Design review: a 63-residue minibinder against a Knr4/Smi1-like domain from Paenibacillus glacialis

The target is a Knr4/Smi1-like domain-containing protein from Paenibacillus glacialis, and the sequence shown may be one domain of it. Every structure and every outcome below was computed; none was measured in a laboratory.

Target sequence: MGVSRWLFVDGPVEENIMNTVEKSFGVSFLSDYKECVIKFNGGYPEPNKFDFDNGIQGVFNDLISFTNEDLNIQMFYNFNLDTFTRGIVPFARDPFGNLLCFDYRESKKEPQIIFYNHEESDFVLICNSFTELLGRMYSIEDEEG

The site combined a helical patch (Met75, Phe76, Asn78, Phe79, Asn80), strand residues (Tyr44, Arg93, Leu99, Tyr116) and loops holding Asp70, Leu71, Phe96, Gly97, Asn98, His118 and Glu119. It was therefore partly greasy and aromatic, with charges at its edge.

Starting binder: SRYLGFESEEEARRYLMREYEEEARELGLSEEDIREIMEVLERLRPRDFYTYYIYAVKFLLRR

A model of the two together, with the target as the first chain:
Amino acid sequence: MGVSRWLFVDGPVEENIMNTVEKSFGVSFLSDYKECVIKFNGGYPEPNKFDFDNGIQGVFNDLISFTNEDLNIQMFYNFNLDTFTRGIVPFARDPFGNLLCFDYRESKKEPQIIFYNHEESDFVLICNSFTELLGRMYSIEDEEG
Amino acid sequence: SRYLGFESEEEARRYLMREYEEEARELGLSEEDIREIMEVLERLRPRDFYTYYIYAVKFLLRR
Repeated sequence: MGVSRWLFVDGPVEENIMNTVEKSFGVSFLSDYKECVIKFNGGYPEPNKFDFDNGIQGVFNDLISFTNEDLNIQMFYNFNLDTFTRGIVPFARDPFGNLLCFDYRESKKEPQIIFYNHEESDFVLICNSFTELLGRMYSIEDEEG
Repeated sequence: SRYLGFESEEEARRYLMREYEEEARELGLSEEDIREIMEVLERLRPRDFYTYYIYAVKFLLRR
């Protein structure tokens, strides 16, 4: 299946804003994520369901906006700076207050995608790349309809 | 029309802001911190309230 469209986009992100955030976090975002954000900053994908390896369903709600003045990717990073291990970068959220994050701790060039469960304060591996994550997305209603 | 299960965005905003203010007070945040949270919520869309709230509260309680 995979993502076919994005809704509620906040607008494009200028490359200098992207570079500023990368410098602030001490990471280099991969091109698949950057290209998506440039077009669909803060967007809600459709379809948006994915499965963890154990078969449990997760939900990708929306990309965390780079440009929303009151709730942006820098703020989510800063809120969690003292509790997350350095190298964990939130980039999306689910509908239940949890975060999808890039995990740069073991690789600066190939971060895995991990899920932060805010109630358990733990991380669970989702998959190995942003492209893989978006390619996994499905909707039960769309497949039946 | 419905918005987050409410009759309107305005109704959702009023209800949720009151709920979060009361919860923040019960959790022991200062009145100053609660005011700061409420000022941010005034500017956010109601669908962003929960995510902002839980991370902001966790941050403020740790300091």

The binder's third helix supplied most of the modelled contacts. Its Tyr55 lay among target Phe76, Phe79, Asn80, Leu99 and Tyr116, while its Tyr52, Ala56 and Phe59 also met Phe79. Nearer the helix's start, binder Asp48 paired with target Arg93, and Arg43, on the second helix, paired with target Asp70. This design was the first reference.

1. The first variant combined Leu44→Lys, Tyr55→Ala and Phe59→Met. The modelled interface deteriorated severely, and the reference stayed. In the reference, Leu44 touched target Asp70, Phe59 touched Phe79, and Tyr55 filled the Phe76/Leu99/Tyr116 area while its side chain hydrogen-bonded to the backbone of Gly97. The variant had no reliable placement, so its new contacts could not be read. Losing the large Tyr55 ring probably hurt, though the three mutations were not separated.

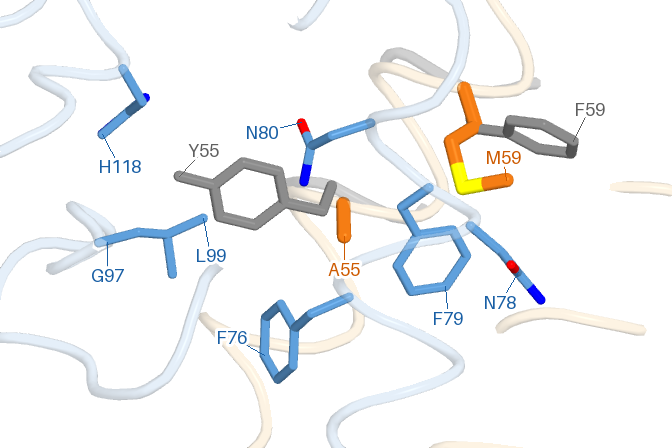
Tyr55→Ala and Phe59→Met laid onto the earlier design's pose, with old side chains gray, new ones orange and target residues including Phe76, Phe79, Gly97 and Leu99 blue. Only one of the repeated predictions is pictured each time, with dashes for its possible hydrogen bonds; the text goes by what most predictions agree on, which may be fewer bonds.

2. Tyr52→Trp was tried alone. It made the modelled interface much worse, so the reference was kept. Tyr52 sat on the third helix against target Leu71 and Phe79. Tryptophan is also aromatic but bulkier, and a likely reading is that this spot had no room for the extra size. The model gave no dependable pose to confirm it.

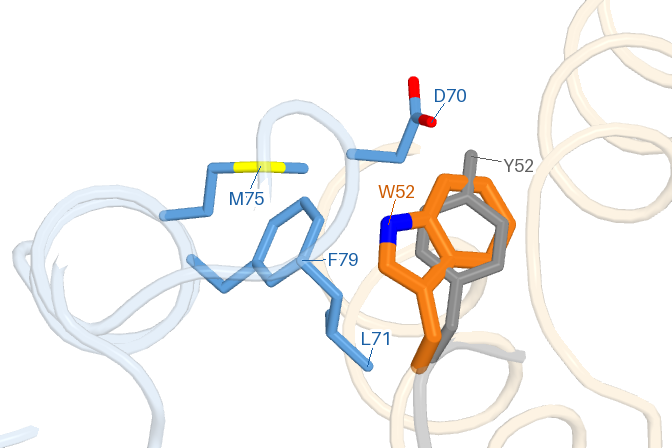
Tyr52→Trp laid onto the earlier design's pose, near target Asp70, Leu71, Met75 and Phe79.

3. Next came Leu44→Pro, Arg47→Leu and Ile54→Asp together. A severe deterioration of the modelled interface followed, leaving the reference unchanged. Leu44 had rested on target Asp70, Arg47 had only grazed Phe8 and Tyr44, and Ile54 had met Gly97 and His118. Aspartate put a charge where a greasy side chain had been, which may have contributed, but the set cannot be untangled.

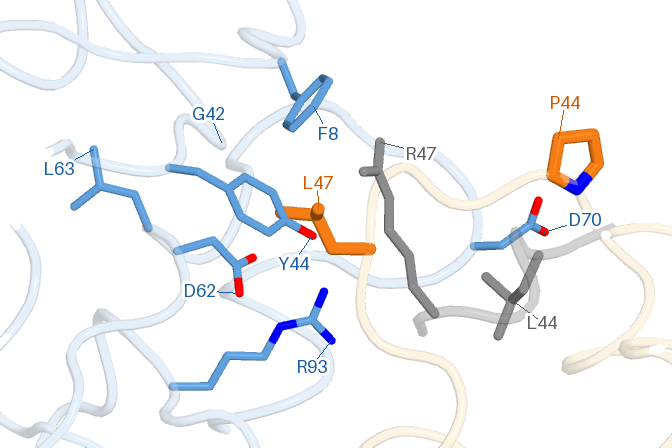
Arg47→Leu and Leu44→Pro laid onto the earlier design's pose, with target residues including Tyr44, Asp62, Asp70 and Arg93.

4. This variant carried Arg45→Asn, Tyr52→Ala and Phe59→Arg. The modelled interface deteriorated plainly, though less than in the variants before it, and the reference stood. Arg45 had been near target Arg93, a like-charged neighbour, so removing its charge might have looked harmless. Tyr52 and Phe59, however, both lay against Phe79, and the joint loss of two aromatic rings there is a plausible cause.

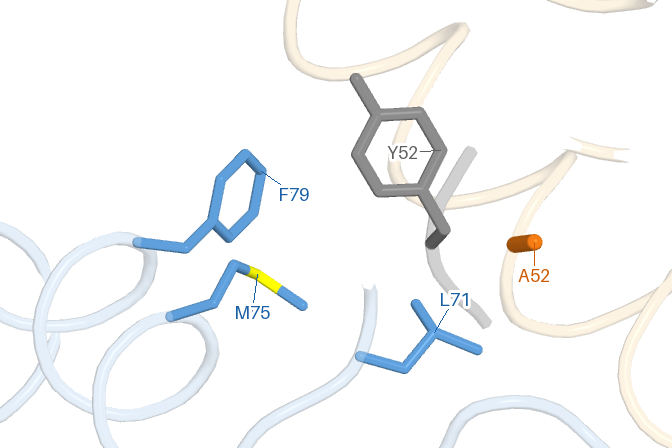
Tyr52→Ala beside target Leu71, Met75 and Phe79.

5. Arg43→Phe was a single mutation. The modelled interface fell apart to a large degree, and the reference remained. Arg43, at the end of the second helix, both touched target Asp70 and formed a salt bridge with it. Phenylalanine has no charge to offer an aspartate, which probably explains the loss.

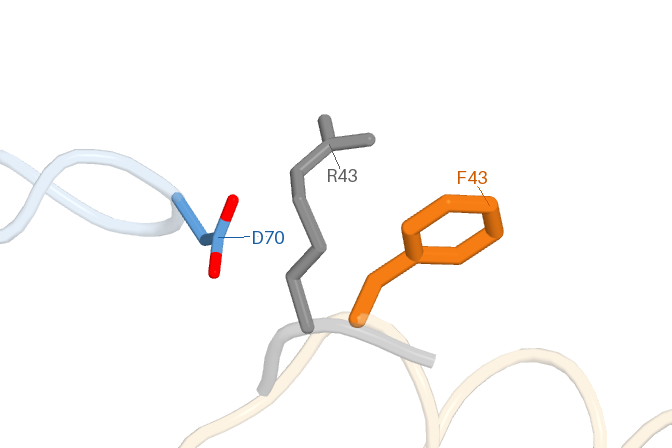
Arg43→Phe at target Asp70.

6. Arg45→Tyr, Asp48→Glu and Tyr55→Ala were combined. Again the modelled interface deteriorated greatly, with no change of reference. Asp48 had touched target Leu71 and bridged to Arg93; glutamate keeps the charge but is longer. Tyr55→Ala recurred here with different partners, and the repeated failure fits a need for a large side chain at 55, without proving it.

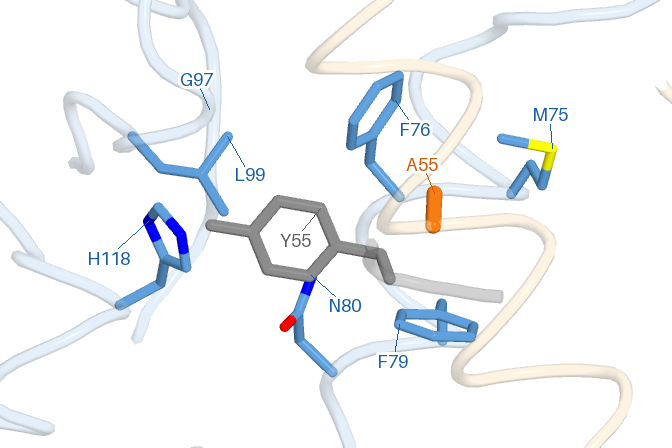
Tyr55→Ala among target residues including Phe76, Phe79, Gly97, Leu99 and His118.

7. Met17→Arg was made alone, on the first helix. The modelled interface improved plainly, and this variant became the reference. Position 17 had no steady target contact before or after. Elsewhere, Arg45 gained a salt bridge with target Asp10, and the Arg47 side chain gained hydrogen bonds to the backbone of Phe8 and Gly42, while Ile54 lost its contact with Gly97. How a mutation away from the target led to this is not explained by the contacts.

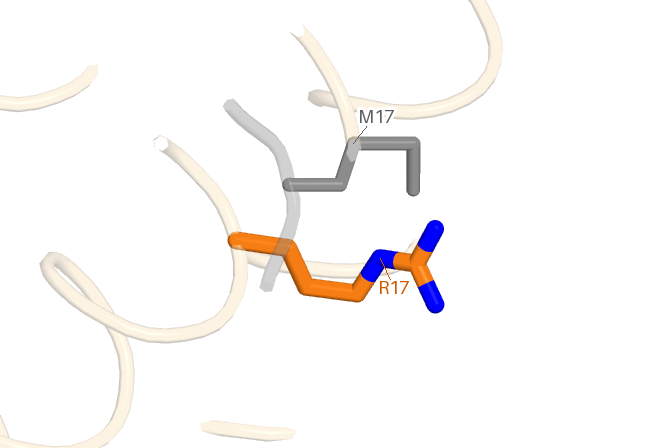
Met17→Arg on the binder's first helix, with no target residue close enough to be drawn.

8. Leu4→Ala, Arg47→Glu and Phe59→Tyr were then tested on the new reference. The modelled interface was essentially unchanged, so the mutations were not carried forward. Leu4 touched nothing on the target. Arg47 had bonded to Phe8 and Gly42 and bridged to Asp62, yet also sat near like-charged Arg93; Glu47 held no steady contact. Tyr59 kept the contact with Phe79. Tyr50 gained a hydrogen bond to His118, while Arg45 lost Asp10 and Thr51 lost Arg93. These gains and losses may have offset one another.

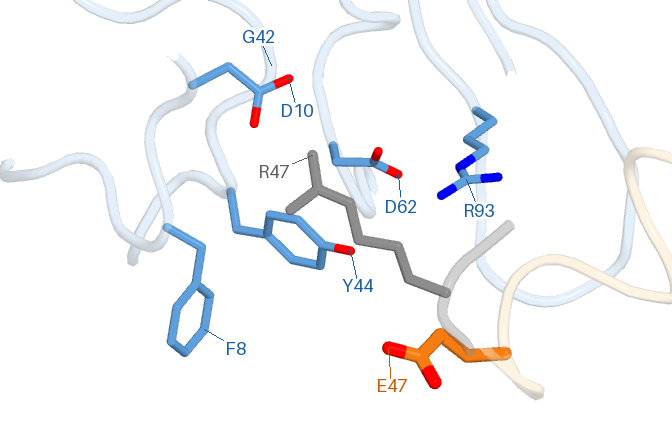
Arg47→Glu near target Phe8, Asp10, Gly42, Tyr44, Asp62 and Arg93.

9. Asp48→Glu, Tyr52→Phe and Arg62→Leu made up this variant. It sharply worsened the modelled interface, and the reference held. Asp48 had paired with target Arg93, Tyr52 had lain on Leu71 and Phe79, and Arg62 had hydrogen-bonded to Thr83 and, through its side chain, to the backbone of Phe79. Leucine cannot make those polar contacts, but no single mutation can be blamed.

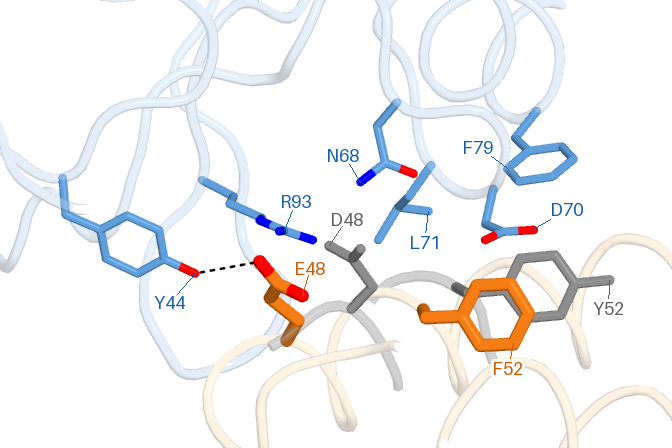
Asp48→Glu and Tyr52→Phe near target residues including Asp70, Leu71, Phe79 and Arg93.

10. Here Leu44→Ile joined Arg47→Glu and Phe59→Tyr. The modelled interface improved plainly, and all three mutations entered the reference. Ile44 touched target Leu71 as well as Asp70, Val40 reached Asp70, Arg45 hydrogen-bonded to Tyr44, and Tyr50 did so to His118. Arg47's contacts disappeared, as did the Arg45–Asp10 bridge. Variant 8 shared the mutations at 47 and 59 without improving, so the difference lay in Ile44, in keeping Leu4, or in both.

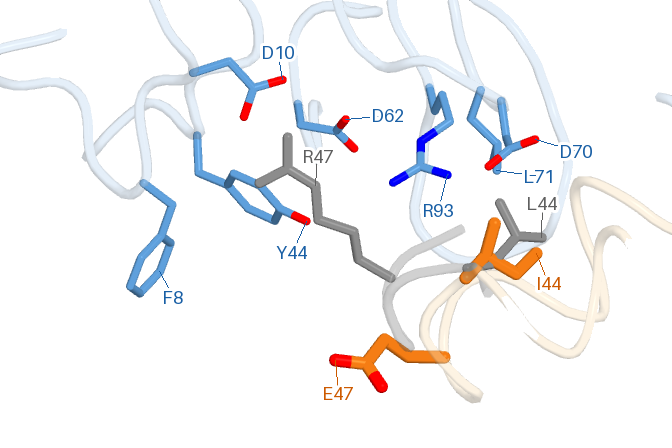
Arg47→Glu and Leu44→Ile with target residues including Tyr44, Asp62, Asp70, Leu71 and Arg93.

11. Arg2→Leu, Leu60→Phe and Arg62→Gly were added together. They improved the modelled interface plainly and became part of the reference. Positions 2 and 60 had no steady target contact in either design, and Arg62 gave up its contact with Thr83. Ile44 lost Leu71, and Tyr50 lost Phe96 and Gly97. With contacts only lost, the interface offers no explanation for the gain.

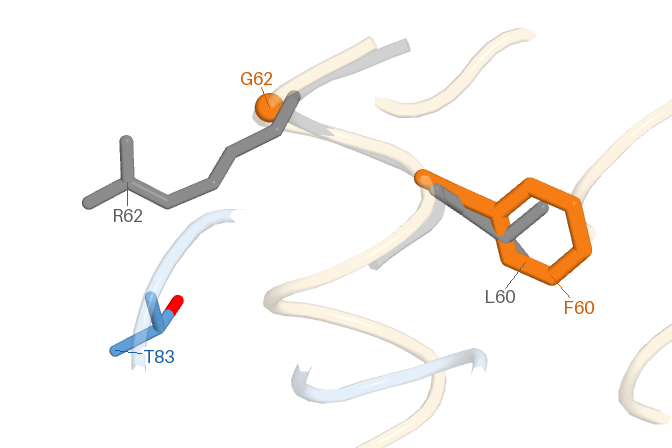
Arg62→Gly and Leu60→Phe near target Thr83.

12. Tyr3→Arg, Leu4→Arg and Ala56→Met came next. The modelled interface deteriorated severely, and the reference stayed. Positions 3 and 4 had not touched the target, whereas Ala56 lay directly against Phe79. Methionine is much larger than alanine and may have crowded that contact, though the two new arginines could also have mattered.

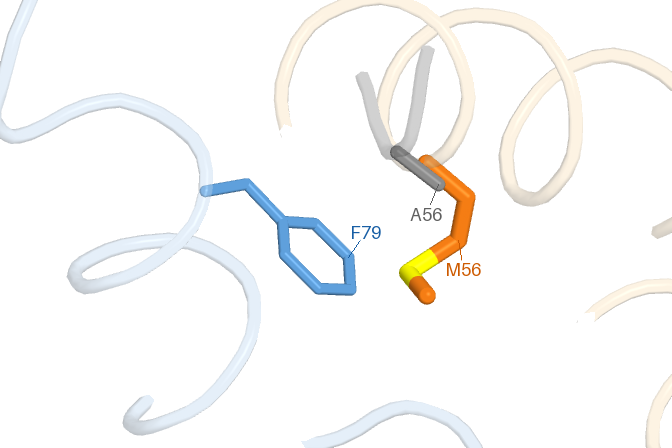
Ala56→Met facing target Phe79.

13. Glu42→Arg, Val57→Ala and Leu61→Arg changed three positions without steady target contacts. The modelled interface was neither better nor worse to any useful degree, and the reference was retained. Ile44 regained target Leu71 while Tyr52 lost it. Because none of the three side chains met the target, a small effect was unsurprising.

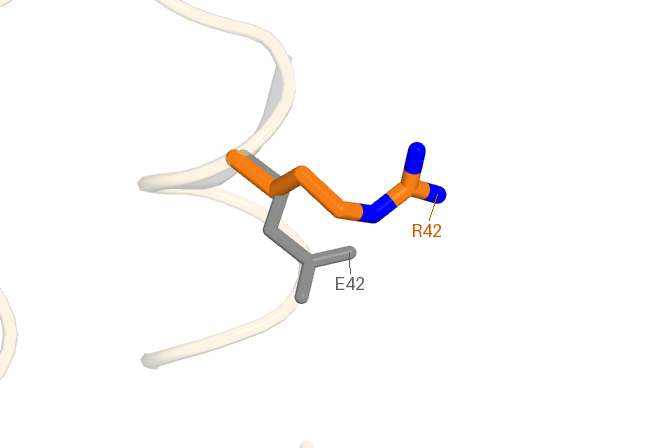
Glu42→Arg, with no target residue close enough to be drawn.

14. This variant held Arg43→Lys, Lys58→Arg and Tyr59→Leu. The modelled interface worsened drastically, and the reference was kept. Arg43 had bridged to target Asp70, Lys58 had hydrogen-bonded to Tyr116, and Tyr59 had lain on Phe79. The first two mutations preserved positive charge, while the third removed an aromatic ring; that loss is one possible cause, not an isolated one.

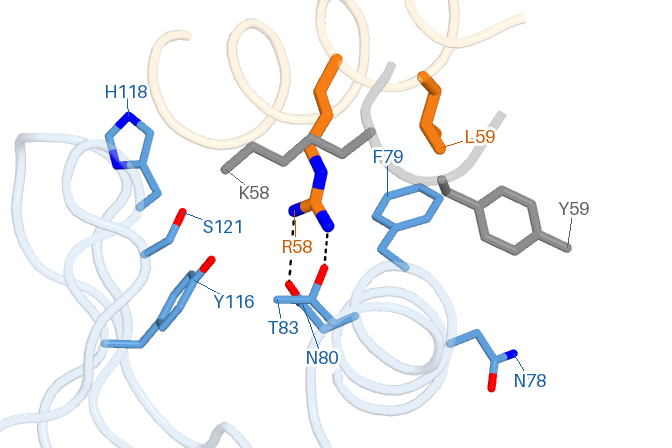
Lys58→Arg and Tyr59→Leu near target residues including Phe79, Thr83, Tyr116 and His118.

15. Tyr53→Phe was tested singly. It left the modelled interface about where it was, so the reference did not change. Residue 53 had no steady target contact with either side chain, and removing its hydroxyl therefore cost no direct contact. Ile44 gained target Leu71, without a clear benefit.

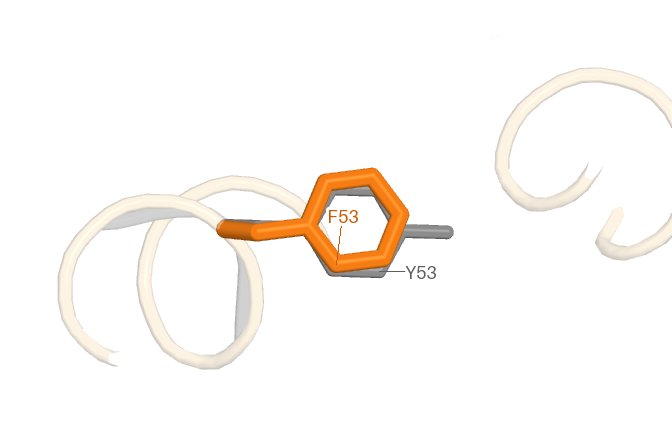
Tyr53→Phe, with no target residue close enough to be drawn.

16. Tyr55→Lys was also a single mutation. The modelled interface deteriorated severely, and the reference stood. Tyr55 still touched target Phe76, Phe79, Asn80, Leu99 and Tyr116, and its side chain bonded to the backbone of Gly97. Lysine brings a charge and no ring to this largely greasy, aromatic surrounding, a probable reason for the collapse.

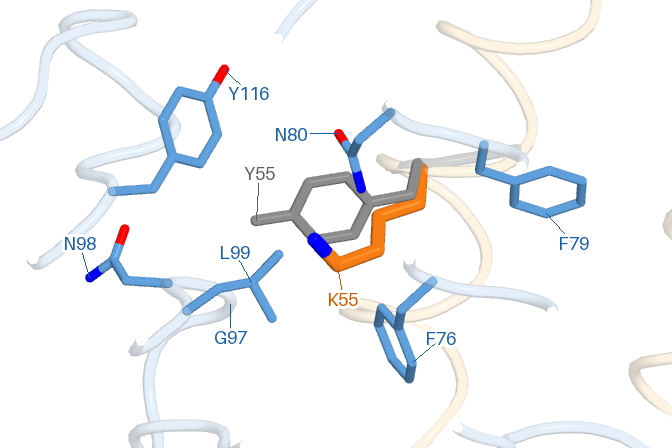
Tyr55→Lys laid onto the earlier design's pose, with target residues including Phe76, Phe79, Gly97, Leu99 and Tyr116.

17. Arg45→Met, Ala56→Arg and Tyr59→Lys were combined. The modelled interface deteriorated by a wide margin, leaving the reference in place. Arg45 had hydrogen-bonded to target Tyr44, while Ala56 and Tyr59 had both met Phe79. Placing two positive charges against that aromatic residue, one in place of a small side chain, may have been the main harm, but the variant does not separate them.

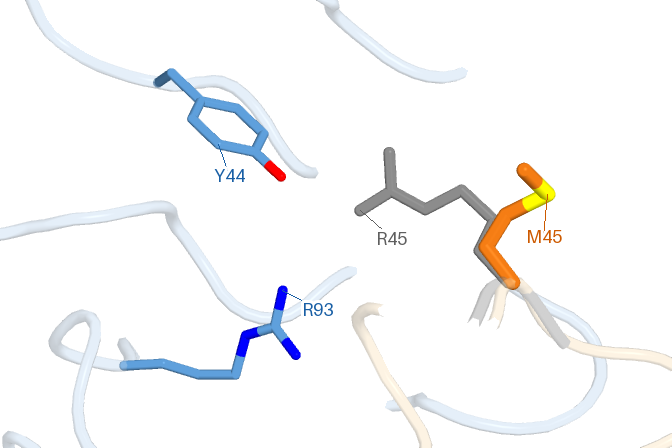
Arg45→Met laid onto the earlier design's pose, near target Tyr44 and Arg93.

The overall best was the reference set by variant 11, which carried Arg2→Leu, Met17→Arg, Leu44→Ile, Arg47→Glu, Phe59→Tyr, Leu60→Phe and Arg62→Gly. Its modelled interface was far better than the starting design's.

Final binder: SLYLGFESEEEARRYLRREYEEEARELGLSEEDIREIMEVLERIRPEDFYTYYIYAVKYFLGR

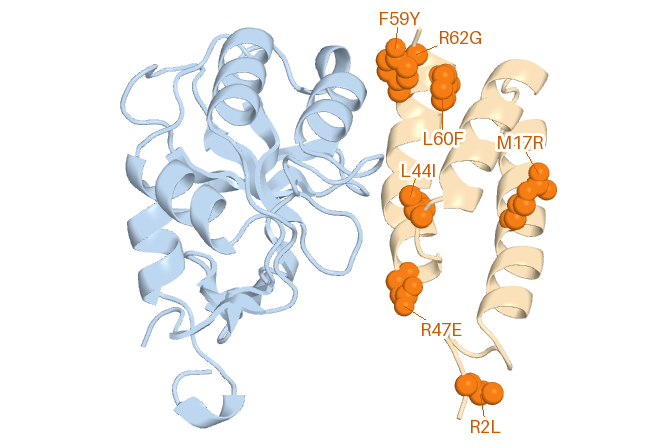
The whole final complex, with the target pale blue, the binder pale orange and the side chains that differ from the start shown as orange spheres.

What this target wants from a binder, as the predictions favor it, is an aromatic third helix framed by well-placed charges. Position 55 had the clearest demand: keep tyrosine among Phe76, Phe79, Leu99 and Tyr116, since lysine alone failed and alanine failed in two combinations. Position 52 also favored tyrosine; tryptophan failed alone, while phenylalanine and alanine failed only in company. At 43, arginine facing Asp70 was favored over phenylalanine, and lysine remains unresolved.

Other lessons are softer. Asp48 opposite Arg93 is worth keeping, as both variants with glutamate there failed, though never alone. Position 56 appears to want a small side chain against Phe79, and position 59 an aromatic one: tyrosine was accepted, while methionine, arginine, leucine and lysine appeared only in failing sets. At 44, isoleucine was part of an improvement, whereas lysine and proline were not. Arg45 is best left alone, because every set that replaced it did worse. Arg47 proved dispensable, with glutamate tolerated.

Away from the target, position 17 favored arginine and position 53 accepted phenylalanine. The gain from changing 2, 60 and 62 together is real only in the model and cannot be assigned to one of them. The predictions advise against putting charge or extra bulk into the aromatic centre, and against changing several contact residues at once, which hides the cause of a failure.